# Designing a minibinder against the poly-beta-hydroxybutyrate-responsive repressor

A tyrosine at the start of a helix stands out in this site on the poly-beta-hydroxybutyrate-responsive repressor from Eubacteriales, offering a ring, a hydroxyl and its backbone to a partner. The binder is a helical protein of 76 residues. All structures and outcomes here are computed predictions, plausible but untested by experiment.

Target sequence: MPEKKNCCCNSKGNKMEKFLEACLLLLLKKQCAHGYGLIEQLEPLGFSPDDMNLSTLYRTLRKMEEKDQVKSSWEAGGGGPKKRVYDITAQGIKDLEEWREIFEFRKKRIEKFLDLYEKQCD

Starting binder: SEEEELSNLRFFRLFLRMVQEFLQKREERRQRGEEEEEEEEEDLEAIEEAAYEYKNEENQEIMLRLVELLKEERQQ

Backbone model:
């Protein structure tokens, strides 16, 4: 379905950022990671590693930390080249379960839409 | 490995695109006569974080030098 509000490209792109957020919570629940390591893990979820917007990725992780969905720390005590590692929090796990429920609901609605569409093509 | 090298090149290309976006935003702010210091600092921090994560030491050094240059231009 096309969006009725065609000018929302510059309004906080909440749908795409929220999907990325849910995907990051899923990946971080399995294993903590740094931002670089998440790029390839996002590919099975529909993100292209060759076209990943790094600004969006790192901003999303920072916003998730501000919301206490994830936490970060510096690997190896902060000397020399260092990497920030993100890990899911208890709040992040709760939010991820809410996303799971939302996606189950959306899946059922999409399936119903497609079923009705196929009946019209008869 | 060849797979790791391709992944590193991909990340470096994405990093350069990130810097290009930053420079475009800075130019747009300058043309509007605005100073969005908090947003610019957040962008620089994200660029620096990305640079620190790069695994190839030679290219990481180049990326970090670019971050330093971006910070110096901000002071001008």
């Amino acid at each position: 379905m096309p969006e009725k509000k065609n000018c929302c490209c510059n309004s906080k792109g909440n749908k795409m950022e929220k999907f990325l957020e849910a995907c990051l919570l899923l990946l971080l629940k399995k294993q903590c990671a740094h931002g670089y390591g998440l790029i390839e893990q996002l590919e099975p979820l529909g993100f292209s590693p060759d076209d990943m917007n790094l600004s969006t990725l790192y901003r999303t992780l920072r916003k998730m930390e501000e919301k206490d969905q994830v936490k970060s720390s510096w690997e190896a005590g902060g000397g020399g080249p260092k990497k920030r590692v993100y890990d899911i929090t208890a709040q992040g796990i709760k939010d991820l379960e809410e996303w799971r429920e939302i996606f189950e609901f959306r899946k059922k609605r999409i399936e119903k839409f497609l079923d009705l569409y196929e009946k019209q093509c008869d | 490995s060849e797979e790791e090298e391709l992944s590193n090149l991909r990340f470096f290309r994405l990093f350069l695109r990130m810097v290009q976006e930053f420079l475009q935003k800075r130019e747009e702010r300058r043309q509007r006569g605005e100073e969005e210091e908090e947003e610019e600092e957040e962008d620089l921090e994200a660029i620096e974080e990305a640079a620190y994560e790069y695994k190839n030491e030679e290219n990481q050094e180049i990326m970090l030098r670019l971050v330093e240059l971006l910070k110096e231009e901000r002071q001008q």

That tyrosine is the target's Tyr36. The binder's first helix covers it, along with Ile39, Leu54 and an acidic loop around Asp50. The second helix runs past the target's Tyr58, Arg59, Arg62 and Arg84.

## 1. D43Q and Y52A

With D43Q and Y52A, both in the second helix, the design ranks better. Binder position 43 gives up its salt bridge to the target's Arg59, while Ala52 settles against Pro81, which the tyrosine only grazed. The smaller side chain may fit this target loop more easily, but neither mutation is tested alone. Both are kept.

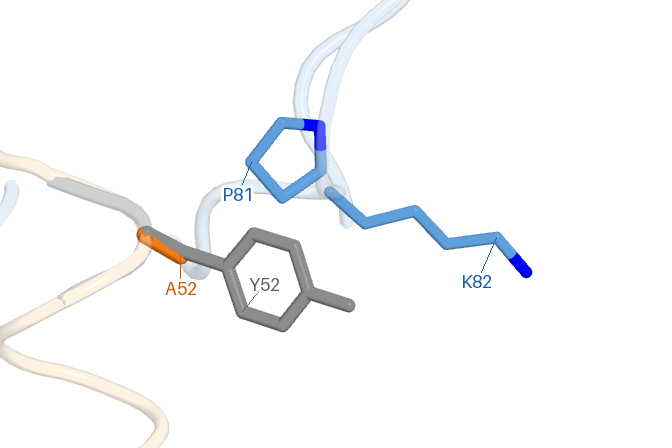
Y52A beside the target's Pro81 and Lys82, with the old side chain gray, the new one orange and target residues blue. In every panel, a dashed line is a polar contact in that particular model; the text counts only contacts that most of the models share.

## 2. L14Y

L14Y ranks far worse than the best design so far. Leu14, in the binder's first helix, rests on the target's Asp51, Met52 and Leu54. With tyrosine there, the model finds no reliable complex, perhaps because a rigid, hydroxyl-tipped ring suits this patch poorly.

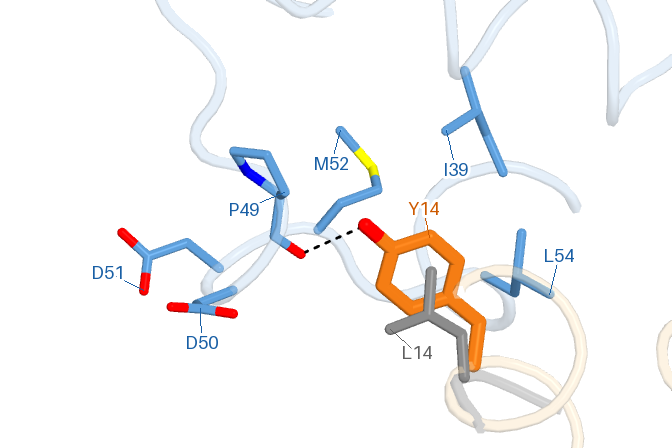
L14Y near the target's Asp51, Met52 and Leu54.

## 3. L14M

L14M weakens the modelled interaction. Methionine stays on the target's Met52 and Leu54 and trades Asp51 for Ile39. It is still hydrophobic, so the loss may reflect a poorer shape or greater flexibility.

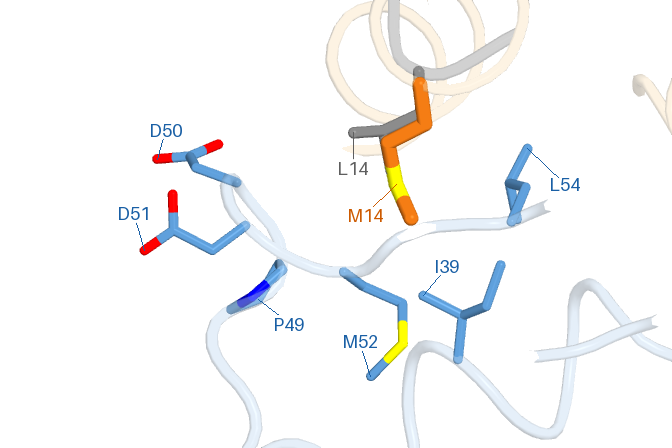
L14M among the target's Ile39, Asp51, Met52 and Leu54.

## 4. R10N and E49Y

Together, R10N and E49Y are expected to reduce affinity sharply, and no dependable pose emerges. The binder's Arg10 pairs with the target's Glu40 and Asp50, while its Glu49 pairs with Arg84 and hydrogen-bonds to Tyr86. Neutral replacements cannot form those salt bridges, so either could be responsible.

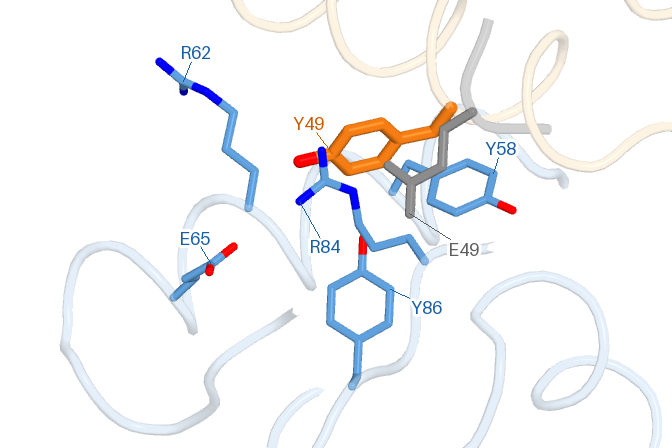
E49Y near the target's Tyr58, Arg84 and Tyr86.

## 5. A50K and A52P

The design carrying A50K and A52P ranks far worse and cannot be placed with confidence. The binder's Ala50 and Ala52 lie against the target's Tyr58 and Pro81, respectively. Lysine may crowd the ring, and proline may distort the second helix.

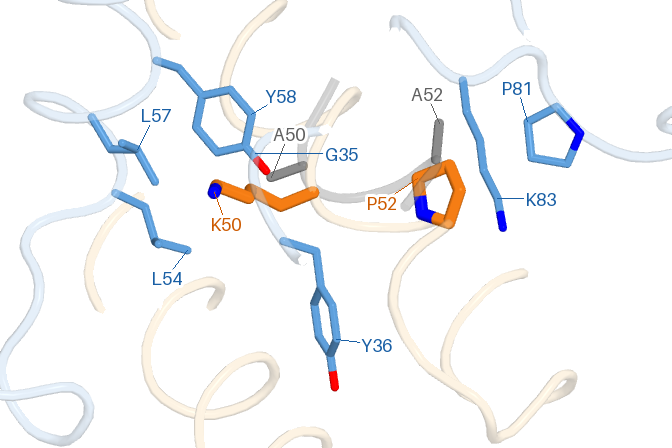
A50K and A52P laid onto the earlier pose, near the target's Tyr58 and Pro81.

## 6. S7A and E53N

S7A with E53N leaves the ranking about the same. Binder position 7 loses its hydrogen bonds to the target's Tyr36 and Glu40. Asn53 still touches Tyr36 and hydrogen-bonds to Tyr58, but lacks the glutamate's bonds to the backbone of Gly35 and Tyr36. These bonds appear dispensable here, unless the mutations offset each other. Neither is kept.

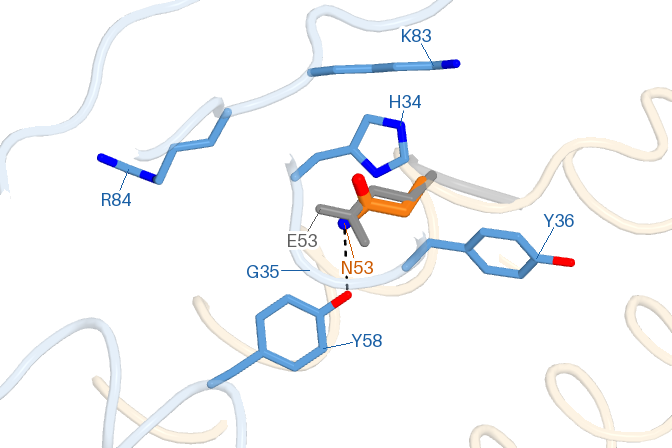
E53N near the target's Gly35, Tyr36 and Tyr58.

## 7. R10K, L14E and M18E

Combining R10K, L14E and M18E makes the modelled interaction much weaker, with no trustworthy pose. Lysine preserves the charge at binder position 10, but the glutamates replace hydrophobic side chains resting on the target's Leu54. Burying acids there, close to the acidic loop, is a plausible cause.

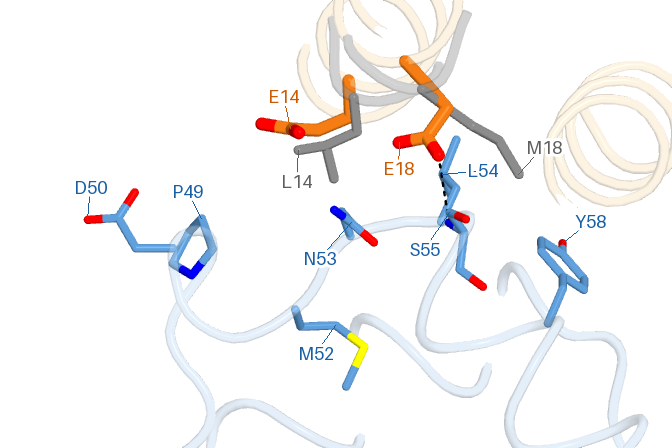
L14E and M18E near the target's Asp50, Met52 and Leu54.

## 8. L14A

L14A ranks worse. Alanine still touches the target's Leu54 but no longer reaches Asp51 or Met52, probably leaving the patch underfilled.

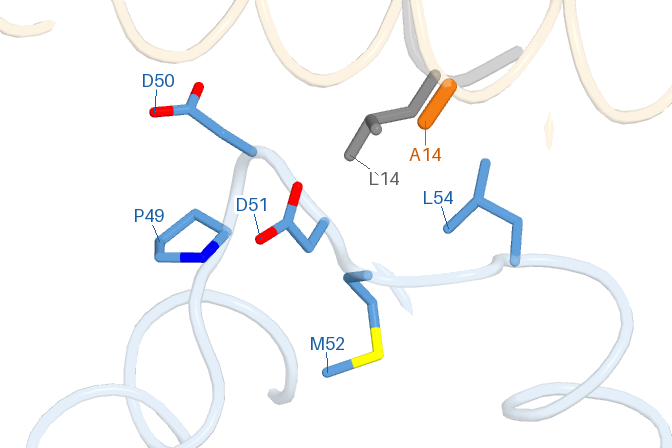
L14A beside the target's Asp51, Met52 and Leu54.

## 9. F11I, R17H and A52Q

A large drop in predicted affinity follows F11I, R17H and A52Q, and the binder's placement becomes uncertain. Its Phe11 spans the target's Tyr36, Ile39 and Leu54, a surface isoleucine may cover less well. Histidine is a poor substitute for Arg17, which pairs with the target's Asp51 in the starting design, and glutamine adds bulk beside Pro81. Their effects cannot be separated.

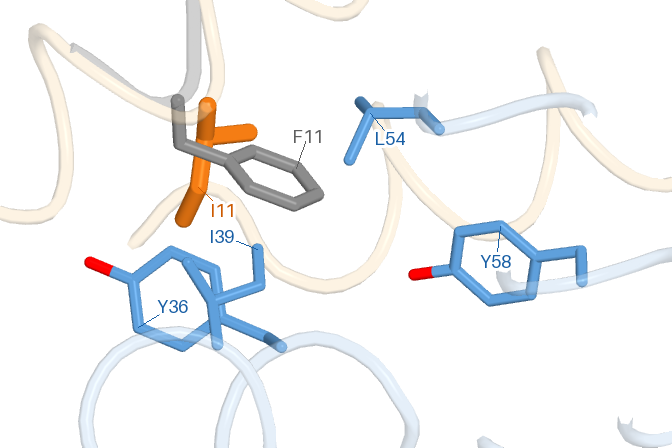
F11I laid onto the earlier pose, near the target's Tyr36, Ile39 and Leu54.

## 10. L14I and E49W

L14I paired with E49W ranks far worse, without a credible complex. Isoleucine branches closer to the backbone and may fit the target's Met52 and Leu54 differently. Tryptophan is bulky and cannot reproduce the glutamate's salt bridge to the target's Arg84.

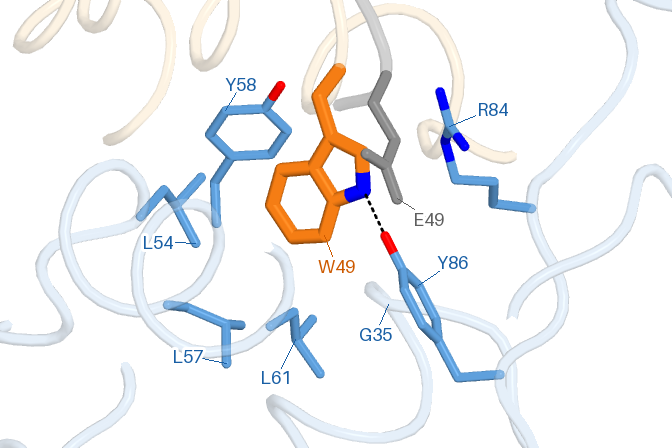
E49W near the target's Tyr58, Arg84 and Tyr86.

## 11. E53D

E53D is expected to enhance affinity. Like glutamate, the binder's Asp53 hydrogen-bonds to the target's Tyr58 and to the backbone of Gly35 and Tyr36, where a helix start favors negative charge. The contacts hardly change and do not explain the gain, though a shorter side chain may cost less to hold still. Asp53 is carried forward.

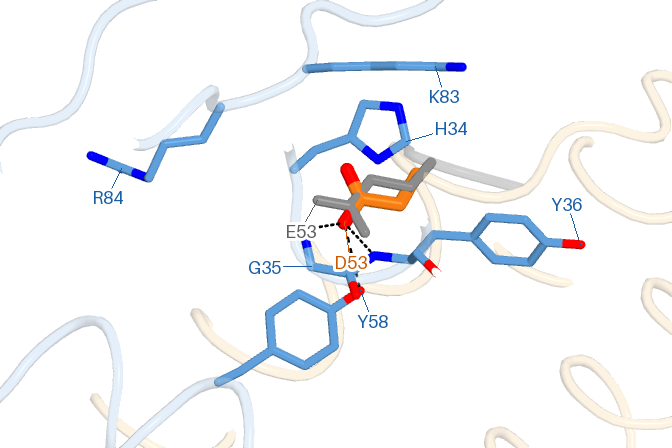
E53D beside the target's His34, Gly35, Tyr36 and Tyr58.

## 12. L14M, D53F and Q60M

With L14M, D53F and Q60M, the modelled interaction gets far weaker and no pose is convincing. L14M is already unfavorable alone. Phenylalanine also puts a large ring where the binder's aspartate accepts hydrogen bonds, while methionine replaces Gln60, the third helix's contact with the target's Pro81.

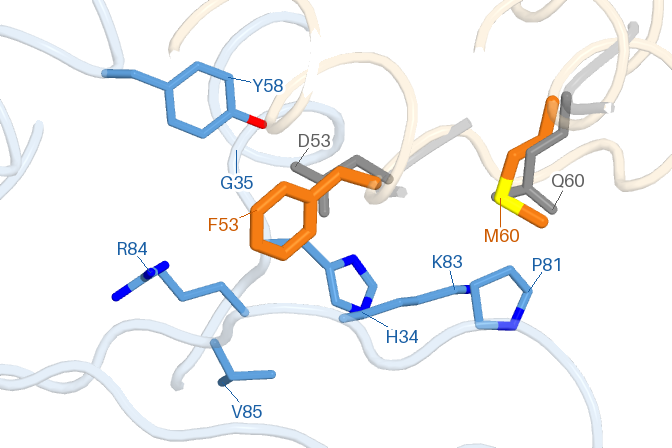
D53F and Q60M near the target's Gly35, Tyr58 and Pro81.

## 13. F11V and A52I

F11V with A52I ranks far worse, and the model cannot settle on a complex. Valine probably covers too little of the target's Tyr36, Ile39 and Leu54. Isoleucine may also fit awkwardly beside Pro81, so the cause remains open.

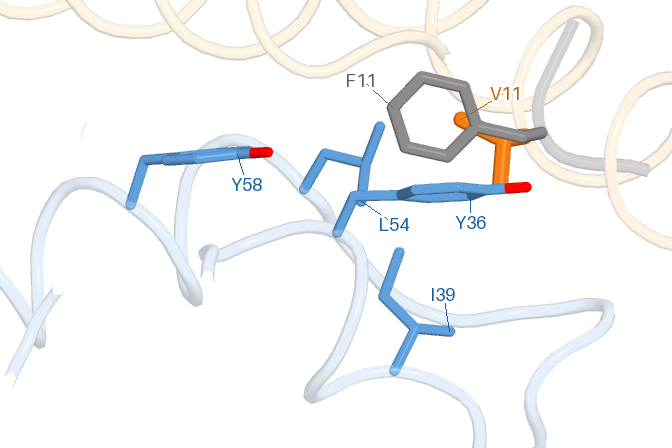
F11V near the target's Tyr36, Ile39 and Leu54.

## 14. A46I

A46I strengthens the modelled interaction. In the binder's second helix, alanine only brushes the target's Tyr58 and Arg59, whereas isoleucine lies against both and reaches Arg62. It likely fills space between the ring and the arginines' nonpolar stems. The binder's Gln43 also gains hydrogen bonds to Ser55 and Arg59, while its Leu14 loses touch with Asp51. Ile46 is kept.

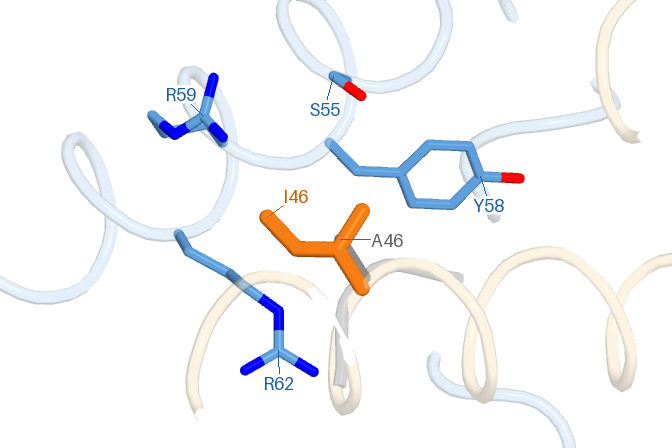
A46I beside the target's Tyr58, Arg59 and Arg62.

## 15. K55R

K55R makes little difference to the ranking. Both side chains at this binder loop position lean on the target's Tyr36, and arginine also brings its positive charge near the target's Lys83. Lysine stays.

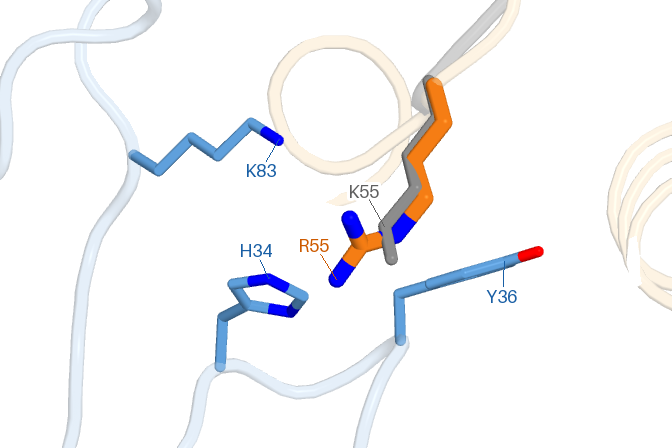
K55R near the target's Tyr36 and Lys83.

## 16. L14W and A52L

L14W with A52L is expected to reduce affinity. The binder's Trp14 adds contacts with the target's Ile39 and Pro49, including a backbone hydrogen bond to the latter, and its Leu52 reaches Trp74. However, its Arg10 and Arg13 lose bonds to the target's Asp50, which may outweigh the added packing. The pose survives a side chain larger than tyrosine, so size alone does not explain L14Y.

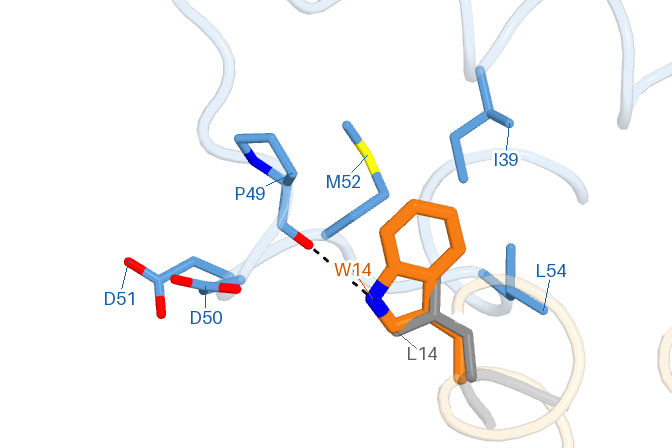
L14W among the target's Ile39, Pro49, Asp50, Met52 and Leu54.

## 17. N8Q, K55N and E61A

The combination of N8Q, K55N and E61A ranks better, and all are kept. The binder's Gln8 only skims the target's Tyr36, losing the asparagine's hydrogen bonds, while Asn55 stays against that ring. Position 61, in the third helix, has no lasting target contact before or after. The contacts do not account for the gain, though removing positive charge near the target's Lys83 might help.

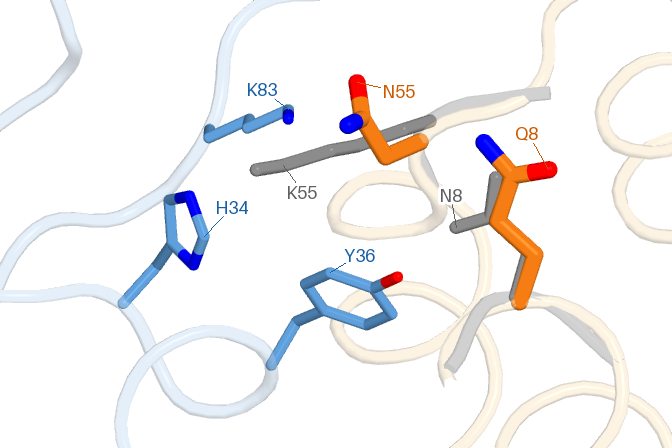
K55N and N8Q near the target's His34, Tyr36 and Lys83.

## What the predictions favor

Design 17 is the best overall. It carries N8Q, D43Q, A46I, Y52A, E53D, K55N and E61A, ranks far better than the start and has a confidently modelled interface.

Final binder: SEEEELSQLRFFRLFLRMVQEFLQKREERRQRGEEEEEEEEEQLEIIEEAAADYNNEENQAIMLRLVELLKEERQQ

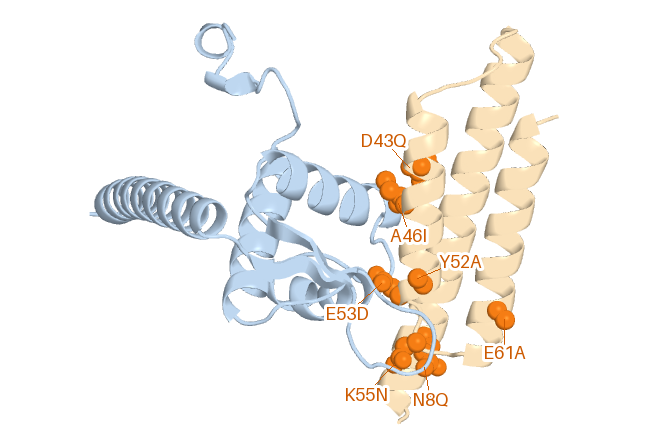
The final complex, with the target pale blue, the binder pale orange and side chains that differ from the start as orange spheres.

On the binder's first helix, the predictions favor hydrophobic side chains around the target's Leu54: Phe11, Leu14 and Met18. Leucine at 14 outranks tyrosine, methionine and alanine in direct comparisons. Beside them, Arg10 and Arg13 supply positive charge for the target's Asp50.

On the second helix, they favor Ile46 against the target's Tyr58 and neighboring arginines, and Asp53 at the backbone of Gly35 and Tyr36. Each improves the ranking alone. The binder's Glu45 and Glu49 complement the target's Arg62 and Arg84, while alanines at 50 and 52 sit against Tyr58 and Pro81.

The changes to avoid, inferred mostly from combined mutations, are smaller side chains at binder position 11, acids at 14 and 18, aromatic rings at 14, 49 and 53, and bulk or proline at 50 and 52. Extra contacts alone do not guarantee higher predicted affinity.